Interviewer: The target is elongation factor P from Acidobacteriota.

Target sequence: MSCRPASFLYNDAHGFHFMDEKSYDQATFSEDAVDADRGYLKEGGSLQVLKYNGNPVSLQLPQYVELAVVSADLGLRGDTAAGVATKQATLETGLSVRVPLFIKEGELVRVNTQTGEVAGRA

Starting nanobody, numbered sequentially along the chain: QVQLQESGGGLVQAGGSLRLSCAASGSSVSTNYVTWYRQAPGKQREWVATMKIDGSTDYASSVEGRFTLSRDNAKNTVYLQMNSLKPEDTAVYYCNLETERADYWGQGTQVTVSS

This is the structural model for those sequences.
């Protein structure tokens, strides 16, 4: 079992394609194998690929990734207690998240890949 | 007007500890995100840790387990407890307060960790 630093290249009809950062060997994961992780994969993003007997078997995301906001709601005052409010946003990977009202389109946000929560502006 | 004042920096030997403070006026640390950044000479500014409004915290992997955020709402202050310091932690540490209107920065406090 080995863990290899890799970069996400792109996805196409054959799957999601990654490149080992040192050897430049490529690995391909099916859509089912990537599943929910797809929302955290941006072109050129770094992660780890786990291998068993030389075969790629799973992805290991970094705990945080930085993703750009491509659309965000108008930022109307929310209904959270203590006057704290969030708004819906869509990130460059298609991931839908809640962001603080001060986040605008085009800004880079830090996202916790374990909780799916935004940790603020990157 | 919103102002942030960082304090608590200094010179410390590797393995030592420091506690940084970010005292805010003109806005509340309890209703906004407070983030620590650091910048070493010749390097890009690096995210260190964020205190979210609900009191939950997020840390950069380089400091997780060694640095701890806390907040004192009565003093309107966020603290960064830095333990097990390494020479790589040497930087100017900046506090950032993000509000609906703008984000605000302090002037920074120098942390120097000698080997």
């Amino acid at each position: 079992m080995s863990c290899r630093p890799a970069s996400f290249l792109y996805n196409d009809a054959h799957g999601f394609h990654f490149m080992d950062e040192k050897s430049y060997d490529q690995a391909t994961f099916s859509e089912d194998a990537v599943d929910a992780d797809r929302g955290y994969l941006k072109e050129g993003g770094s992660l780890q690929v786990l291998k068993y007997n030389g075969n790629p078997v799973s992805l290991q995301l970094p705990q945080y990734v930085e993703l750009a906001v491509v659309s965000a709601d108008l930022g109307l005052r929310g209904d959270t207690a203590a006057g704290v409010a969030t708004k819906q946003a869509t990130l460059e990977t298609g991931l839908s998240v809640r962001v603080p009202l001060f986040i605008k389109e085009g800004e880079l946000v830090r996202v916790n890949t374990q909780t799916g929560e935004v940790a603020g502006r990157a | 007007q919103v102002q942030l004042q960082e304090s608590g920096g200094g010179l410390v030997q590797a393995g030592g500890s420091l506690r940084l403070s970010c005292a805010a006026s003109g806005s509340s640390v309890s209703t906004n995100y407070v983030t620590w950044y650091r910048q070493a000479p010749g390097k890009q500014r690096e995210w260190v840790a964020t205190m979210k409004i609900d009191g939950s915290t997020d840390y950069a992997s380089s400091v997780e387990g060694r640095f701890t955020l806390s907040r004192d709402n009565a003093k309107n202050t966020v603290y960064l407890q830095m333990n097990s310091l390494k020479p790589e932690d040497t930087a100017v540490y900046y506090c950032n307060l993000e509000t609906e209107r703008a984000d605000y920065w302090g002037q920074g406090t120098q942390v120097t960790v000698s080997s």

All structures and binding effects discussed here are computed, not measured.

What do the binder substitutions Ile53Tyr and Thr99Ser do in the first round?

Designer: The modelled interaction gets stronger, and both enter the working design. In CDR2, Tyr53 keeps isoleucine's contact with target Val84 and also reaches Pro100. Position 99 in CDR3 only grazes target Phe102 either way, while binder Glu100 gains a salt bridge to target Arg77. The ring's wider coverage may help, but neither substitution is tested alone.

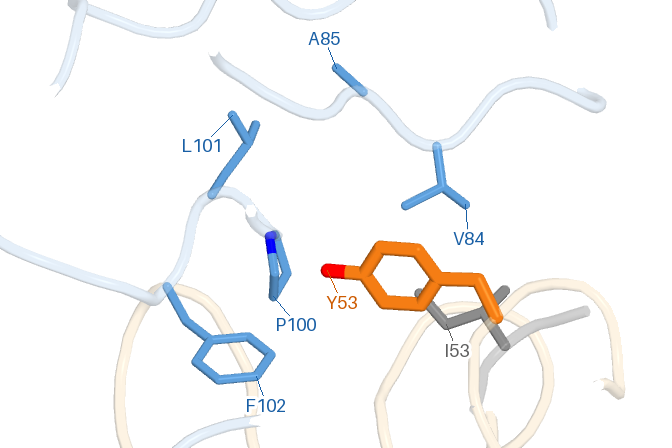
Ile53Tyr near target Val84 and Pro100, with the old side chain gray, the new one orange and target residues blue. Dashes in these pictures mark polar contacts in a single prediction; the discussion ignores those that don't recur across predictions.

Interviewer: What about Tyr59Val in CDR2?

Designer: It is predicted to bind more tightly and is carried forward. The backbone hydrogen bond to target Tyr64 persists, and binder Ser61 gains a hydrogen bond to target Gln63. Perhaps the smaller side chain lets this stretch settle against the target.

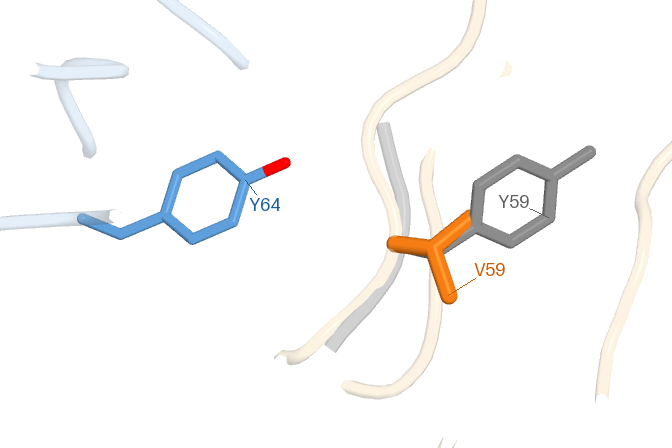
Tyr59Val beside target Tyr64.

Interviewer: And Val59Trp at the same position?

Designer: The modelled interaction gets much weaker, so valine stays. The backbone bond to target Tyr64 survives, but binder Ser61 loses its bond to target Gln63, suggesting that a bulky ring disturbs the neighboring chain.

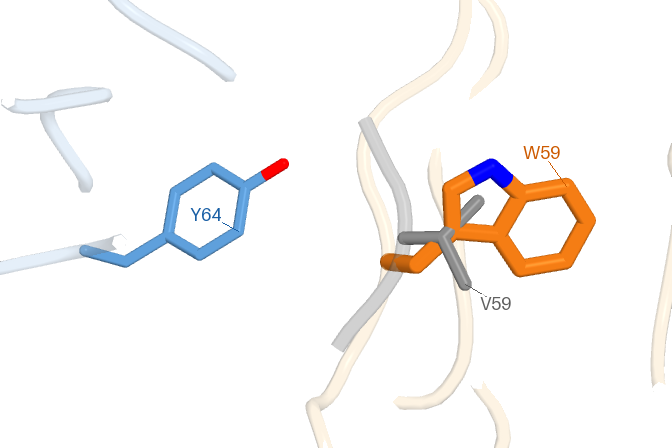
Val59Trp beside target Tyr64.

Interviewer: How do Val59Tyr, Glu98Tyr and Ser99Thr fare together?

Designer: This variant is predicted to bind far more weakly, in a different pose. In CDR3, Glu98 lies against target Phe102 and forms a salt bridge with Arg121, whereas Tyr98 sits against target Val84 and Pro100. Binder positions 59 and 99 lose consistent contact.

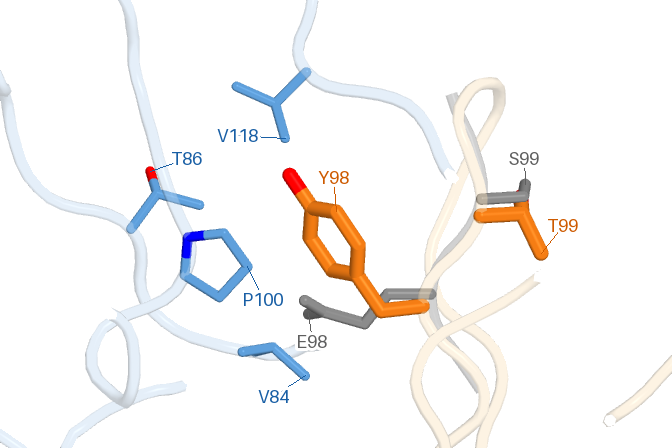
Glu98Tyr and Ser99Thr near target Val84 and Pro100, with the old binder laid onto the new pose.

Interviewer: What happens with Tyr33Lys and Tyr53Trp?

Designer: The modelled interaction becomes much weaker, with no reliable placement of the binder. In the working design, Tyr33 in CDR1 covers target Pro100, Phe102, Ala119 and Gly120. Charged lysine probably suits that largely nonpolar patch poorly, though the larger ring at 53 could also contribute.

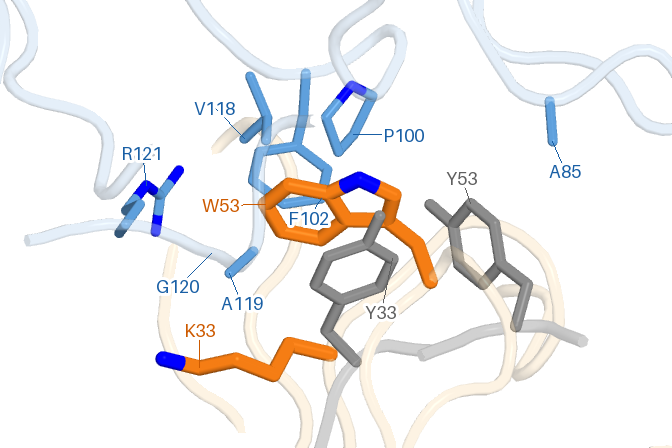
Tyr53Trp and Tyr33Lys near target Pro100, Phe102 and Ala119.

Interviewer: And Tyr33Phe with Thr50Asn and Asp103Leu?

Designer: Predicted binding is far weaker. Phe33 keeps most of tyrosine's packing but loses target Ala119, whose backbone now hydrogen-bonds to Asn50 in CDR2. Leu103 in CDR3 gives up a faint contact with target Arg121. Binder Thr31 and Ser61 also lose target Val84 and Gln63, respectively. No single substitution can be blamed.

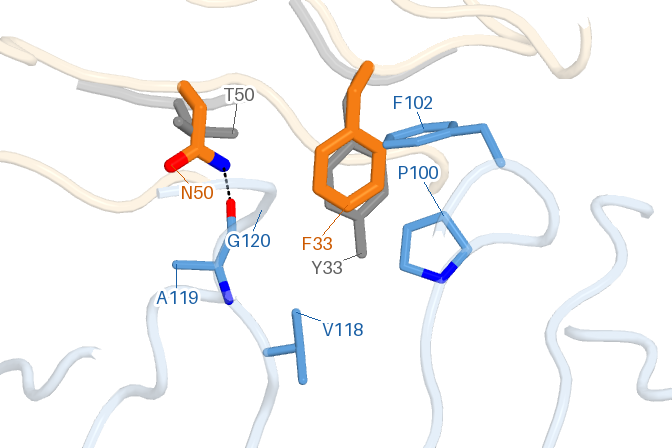
Tyr33Phe and Thr50Asn near target Pro100, Phe102 and Ala119.

Interviewer: What comes of Tyr33Gln and Glu100Asp?

Designer: The pair is predicted to bind much more weakly. Glutamine removes the ring that rests on target Pro100 and Phe102, and aspartate shortens a CDR3 side chain that touches target Leu101. Lost packing is plausible, but the pose is too uncertain to show new contacts.

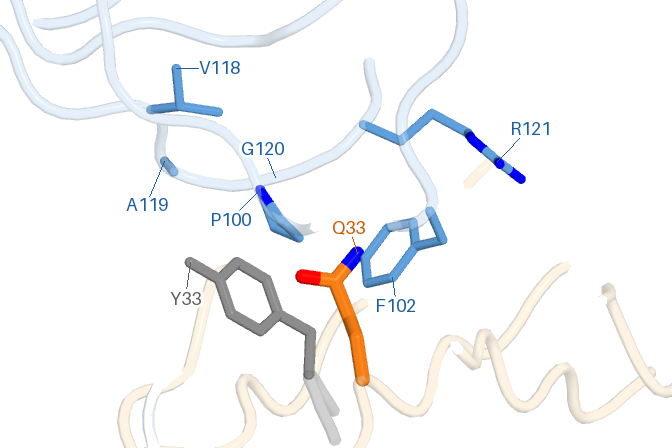
Tyr33Gln near target Pro100, Phe102 and Gly120.

Interviewer: How about Thr50Tyr with Tyr53Lys?

Designer: Again the modelled interaction gets far weaker, without a dependable pose. Thr50 only brushes target Ala119, and a ring there might crowd the interface. Lysine at 53 meanwhile removes the aromatic surface covering target Val84 and Pro100.

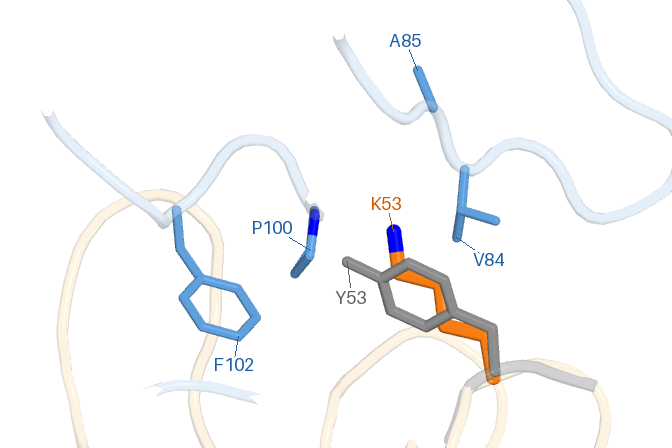
Tyr53Lys near target Val84 and Pro100, with the variant laid onto the earlier pose.

Interviewer: What does Asp58Phe do in CDR2?

Designer: It makes the modelled interaction much weaker. Asp58 hydrogen-bonds to target Tyr64 and Asn112. Phenylalanine lies against target Tyr64, Glu117 and Ala119 but cannot make those bonds, and binder Tyr53 loses target Pro100. In this setting, the packing apparently fails to repay the losses.

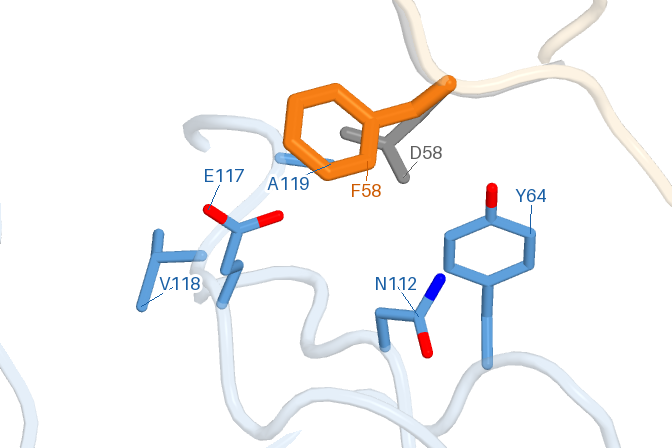
Asp58Phe among target Tyr64, Asn112, Glu117 and Ala119.

Interviewer: And Glu98Lys?

Designer: The binder is predicted to bind far more weakly, and its placement becomes uncertain. Reversing the charge removes the salt bridge to target Arg121 and probably introduces repulsion. The working design is still the one from round two.

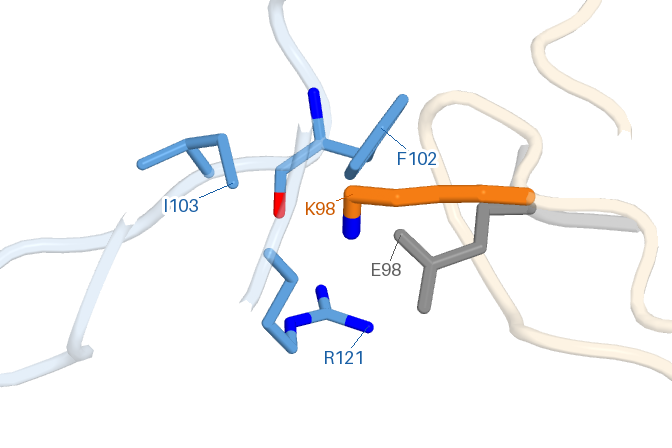
Glu98Lys near target Phe102 and Arg121, with the variant laid onto the earlier pose.

Interviewer: What about Asp58Phe, Glu98Trp and Ala102Gly together?

Designer: The modelled interaction gets stronger, and all three join the working design. Trp98 gives up the salt bridge but keeps target Phe102 and Arg121 and adds Ile103, Glu107, Val109 and Gly120. Phe58 again trades hydrogen bonds for packing, and binder position 102 in CDR3 makes no lasting contact either way.

Framework Tyr37 now touches target Ala122 and bonds to its backbone. Against that, binder Arg45 approaches the like-charged target Arg121, and binder Tyr33 and Glu100 lose target Phe102 and Leu101, respectively. Since Asp58Phe alone weakens predicted binding, its companions seem to make the difference, plausibly through tryptophan's broad ring, though glycine may help the loop adjust.

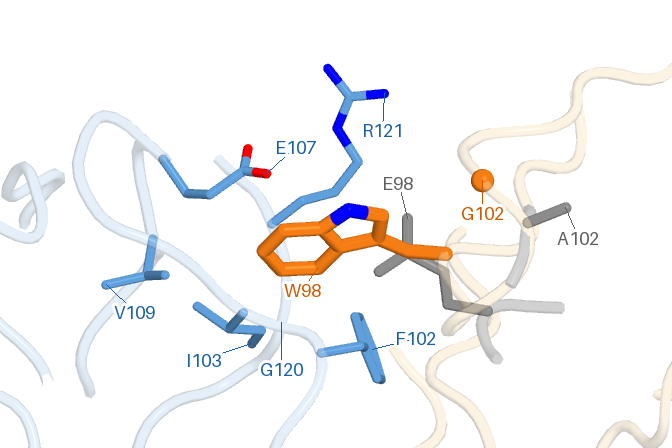
Glu98Trp and Ala102Gly with target Phe102, Ile103, Val109 and Arg121.

Interviewer: How do Phe58Asp, Trp98Tyr and Ser99Thr compare with that?

Designer: They make predicted binding much weaker. Asp58 recovers its bonds to target Tyr64 and Asn112, and position 99 still grazes target Phe102. Tyr98 hydrogen-bonds to target Glu107 but misses Ile103, Val109 and Gly120, while binder Tyr37 loses its packing against target Ala122. The smaller ring may underfill this patch.

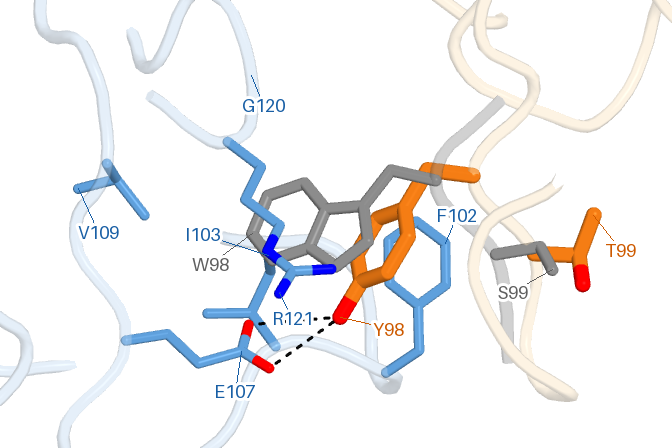
Trp98Tyr and Ser99Thr near target Phe102, Glu107 and Arg121.

Interviewer: And Tyr53Ile with Trp98Tyr?

Designer: That design is predicted to bind far more weakly, and no trustworthy pose emerges. Both side chains shrink, one facing target Val84 and Pro100, the other the patch around target Ile103, so reduced packing is a reasonable guess.

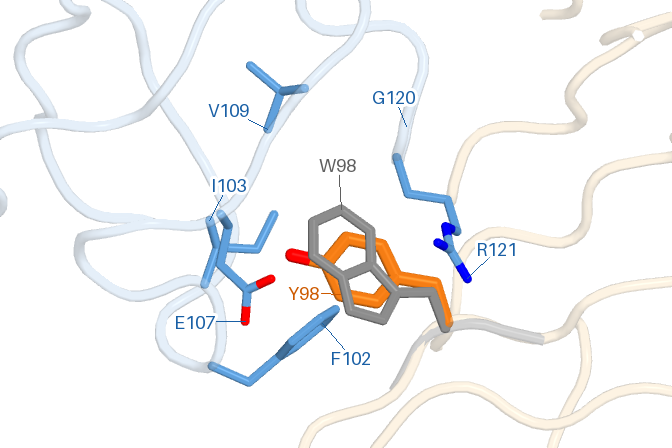
Trp98Tyr near target Phe102, Ile103 and Val109, with the variant laid onto the earlier pose.

Interviewer: What follows from Phe58Asp and Ser99Asn?

Designer: The modelled interaction gets weaker. Asp58 regains its bonds to target Tyr64 and Asn112 but leaves Glu117, and Asn99, like serine, skims target Phe102. Binder Tyr37 shifts from target Ala122 to the backbone of Arg121, binder Tyr53 reaches target Thr86, and binder Arg45 is no longer close to the like charge. These contacts do not clearly explain the decline.

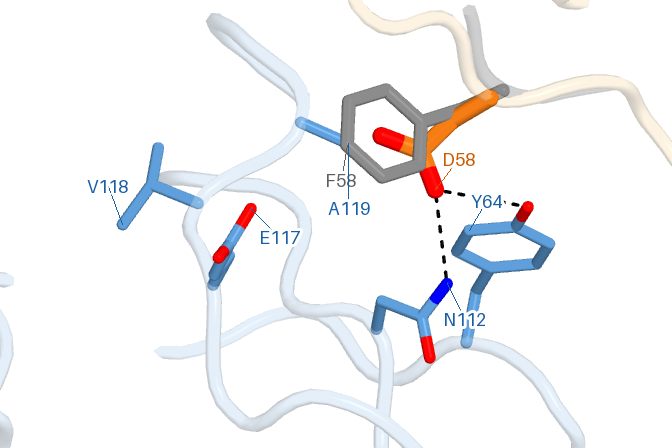
Phe58Asp among target Tyr64, Asn112 and Glu117.

Interviewer: What about Thr50Ala, Lys52Asn and Asp103Gly?

Designer: Predicted binding becomes far weaker, with no settled pose. In the working design, Thr50 now hydrogen-bonds to the backbone of target Ala119, while binder Lys52 and Asp103 form salt bridges with target Glu117 and Arg121. The substitutions remove that hydroxyl and both charges, which probably matters, though their shares are unknown.

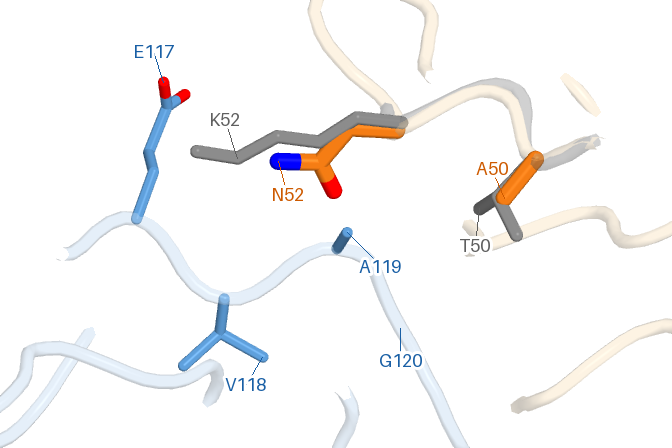
Lys52Asn and Thr50Ala near target Glu117 and Ala119, with the variant laid onto the earlier pose.

Interviewer: And Ser56Asn with Val59Tyr?

Designer: The modelled interaction is essentially unchanged, and neither is kept. Asn56 in CDR2 adds a hydrogen bond to target Glu117, where serine has no stable contact. Tyr59 loses the backbone bond to target Tyr64, and binder Glu64 replaces Ser61 as the partner of target Gln63. Gains and losses may cancel.

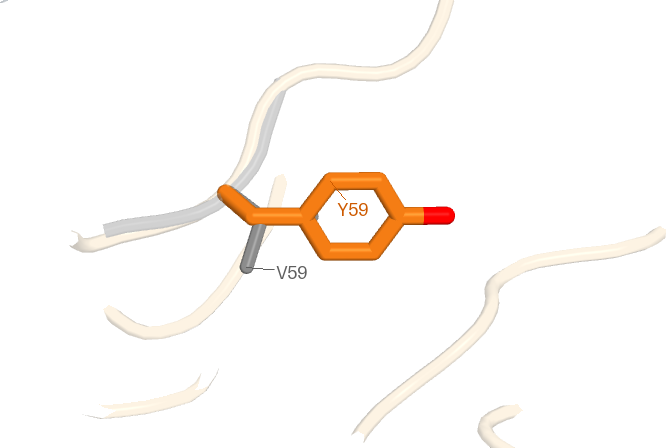
Val59Tyr, with no target residue close enough to be drawn.

Interviewer: Which design comes out best overall?

Designer: The one from round eleven, carrying Ile53Tyr, Asp58Phe, Tyr59Val, Glu98Trp, Thr99Ser and Ala102Gly. It is predicted to bind far more tightly than the start, with a confidently modelled interface.

Its sequence is: QVQLQESGGGLVQAGGSLRLSCAASGSSVSTNYVTWYRQAPGKQREWVATMKYDGSTFVASSVEGRFTLSRDNAKNTVYLQMNSLKPEDTAVYYCNLWSERGDYWGQGTQVTVSS

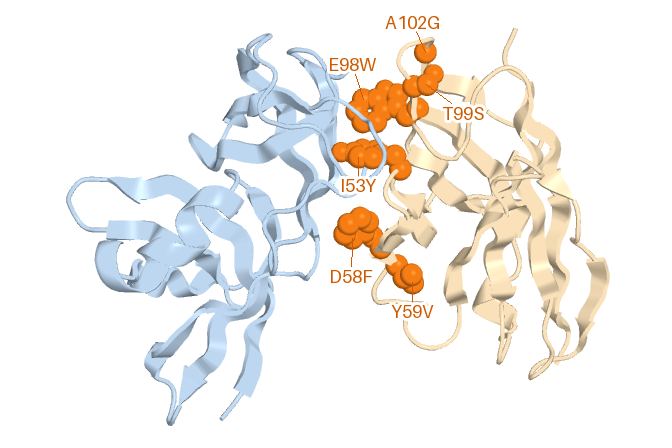
The whole final complex, with the target pale blue, the binder pale orange and side chains that differ from the start as orange spheres.

Interviewer: So what does this target want from a binder?

Designer: The predictions favor broad aromatic packing: binder Trp98 over target Phe102, Ile103 and Val109, binder Tyr53 across target Val84 and Pro100, and binder Tyr33 on target Pro100, Ala119 and Gly120. Framework Trp47, never varied, rests against target Tyr64 and Arg110. Binder Phe58 is favored only in the company of Trp98 and Gly102.

Around those rings, they favor matched polar partners: binder Lys52 for target Glu117, binder Asp103 for target Arg121, and binder Thr50 for the backbone of target Ala119. Compact valine suits binder position 59, although tyrosine is tolerated alongside Asn56.

They disfavor lysine at 98, tryptophan at 59, and variants that trade the rings at 33 or 53 for flexible polar side chains or shrink Trp98 to tyrosine. Most of these preferences come from combined substitutions, so they are firmer for the combinations than for any single residue.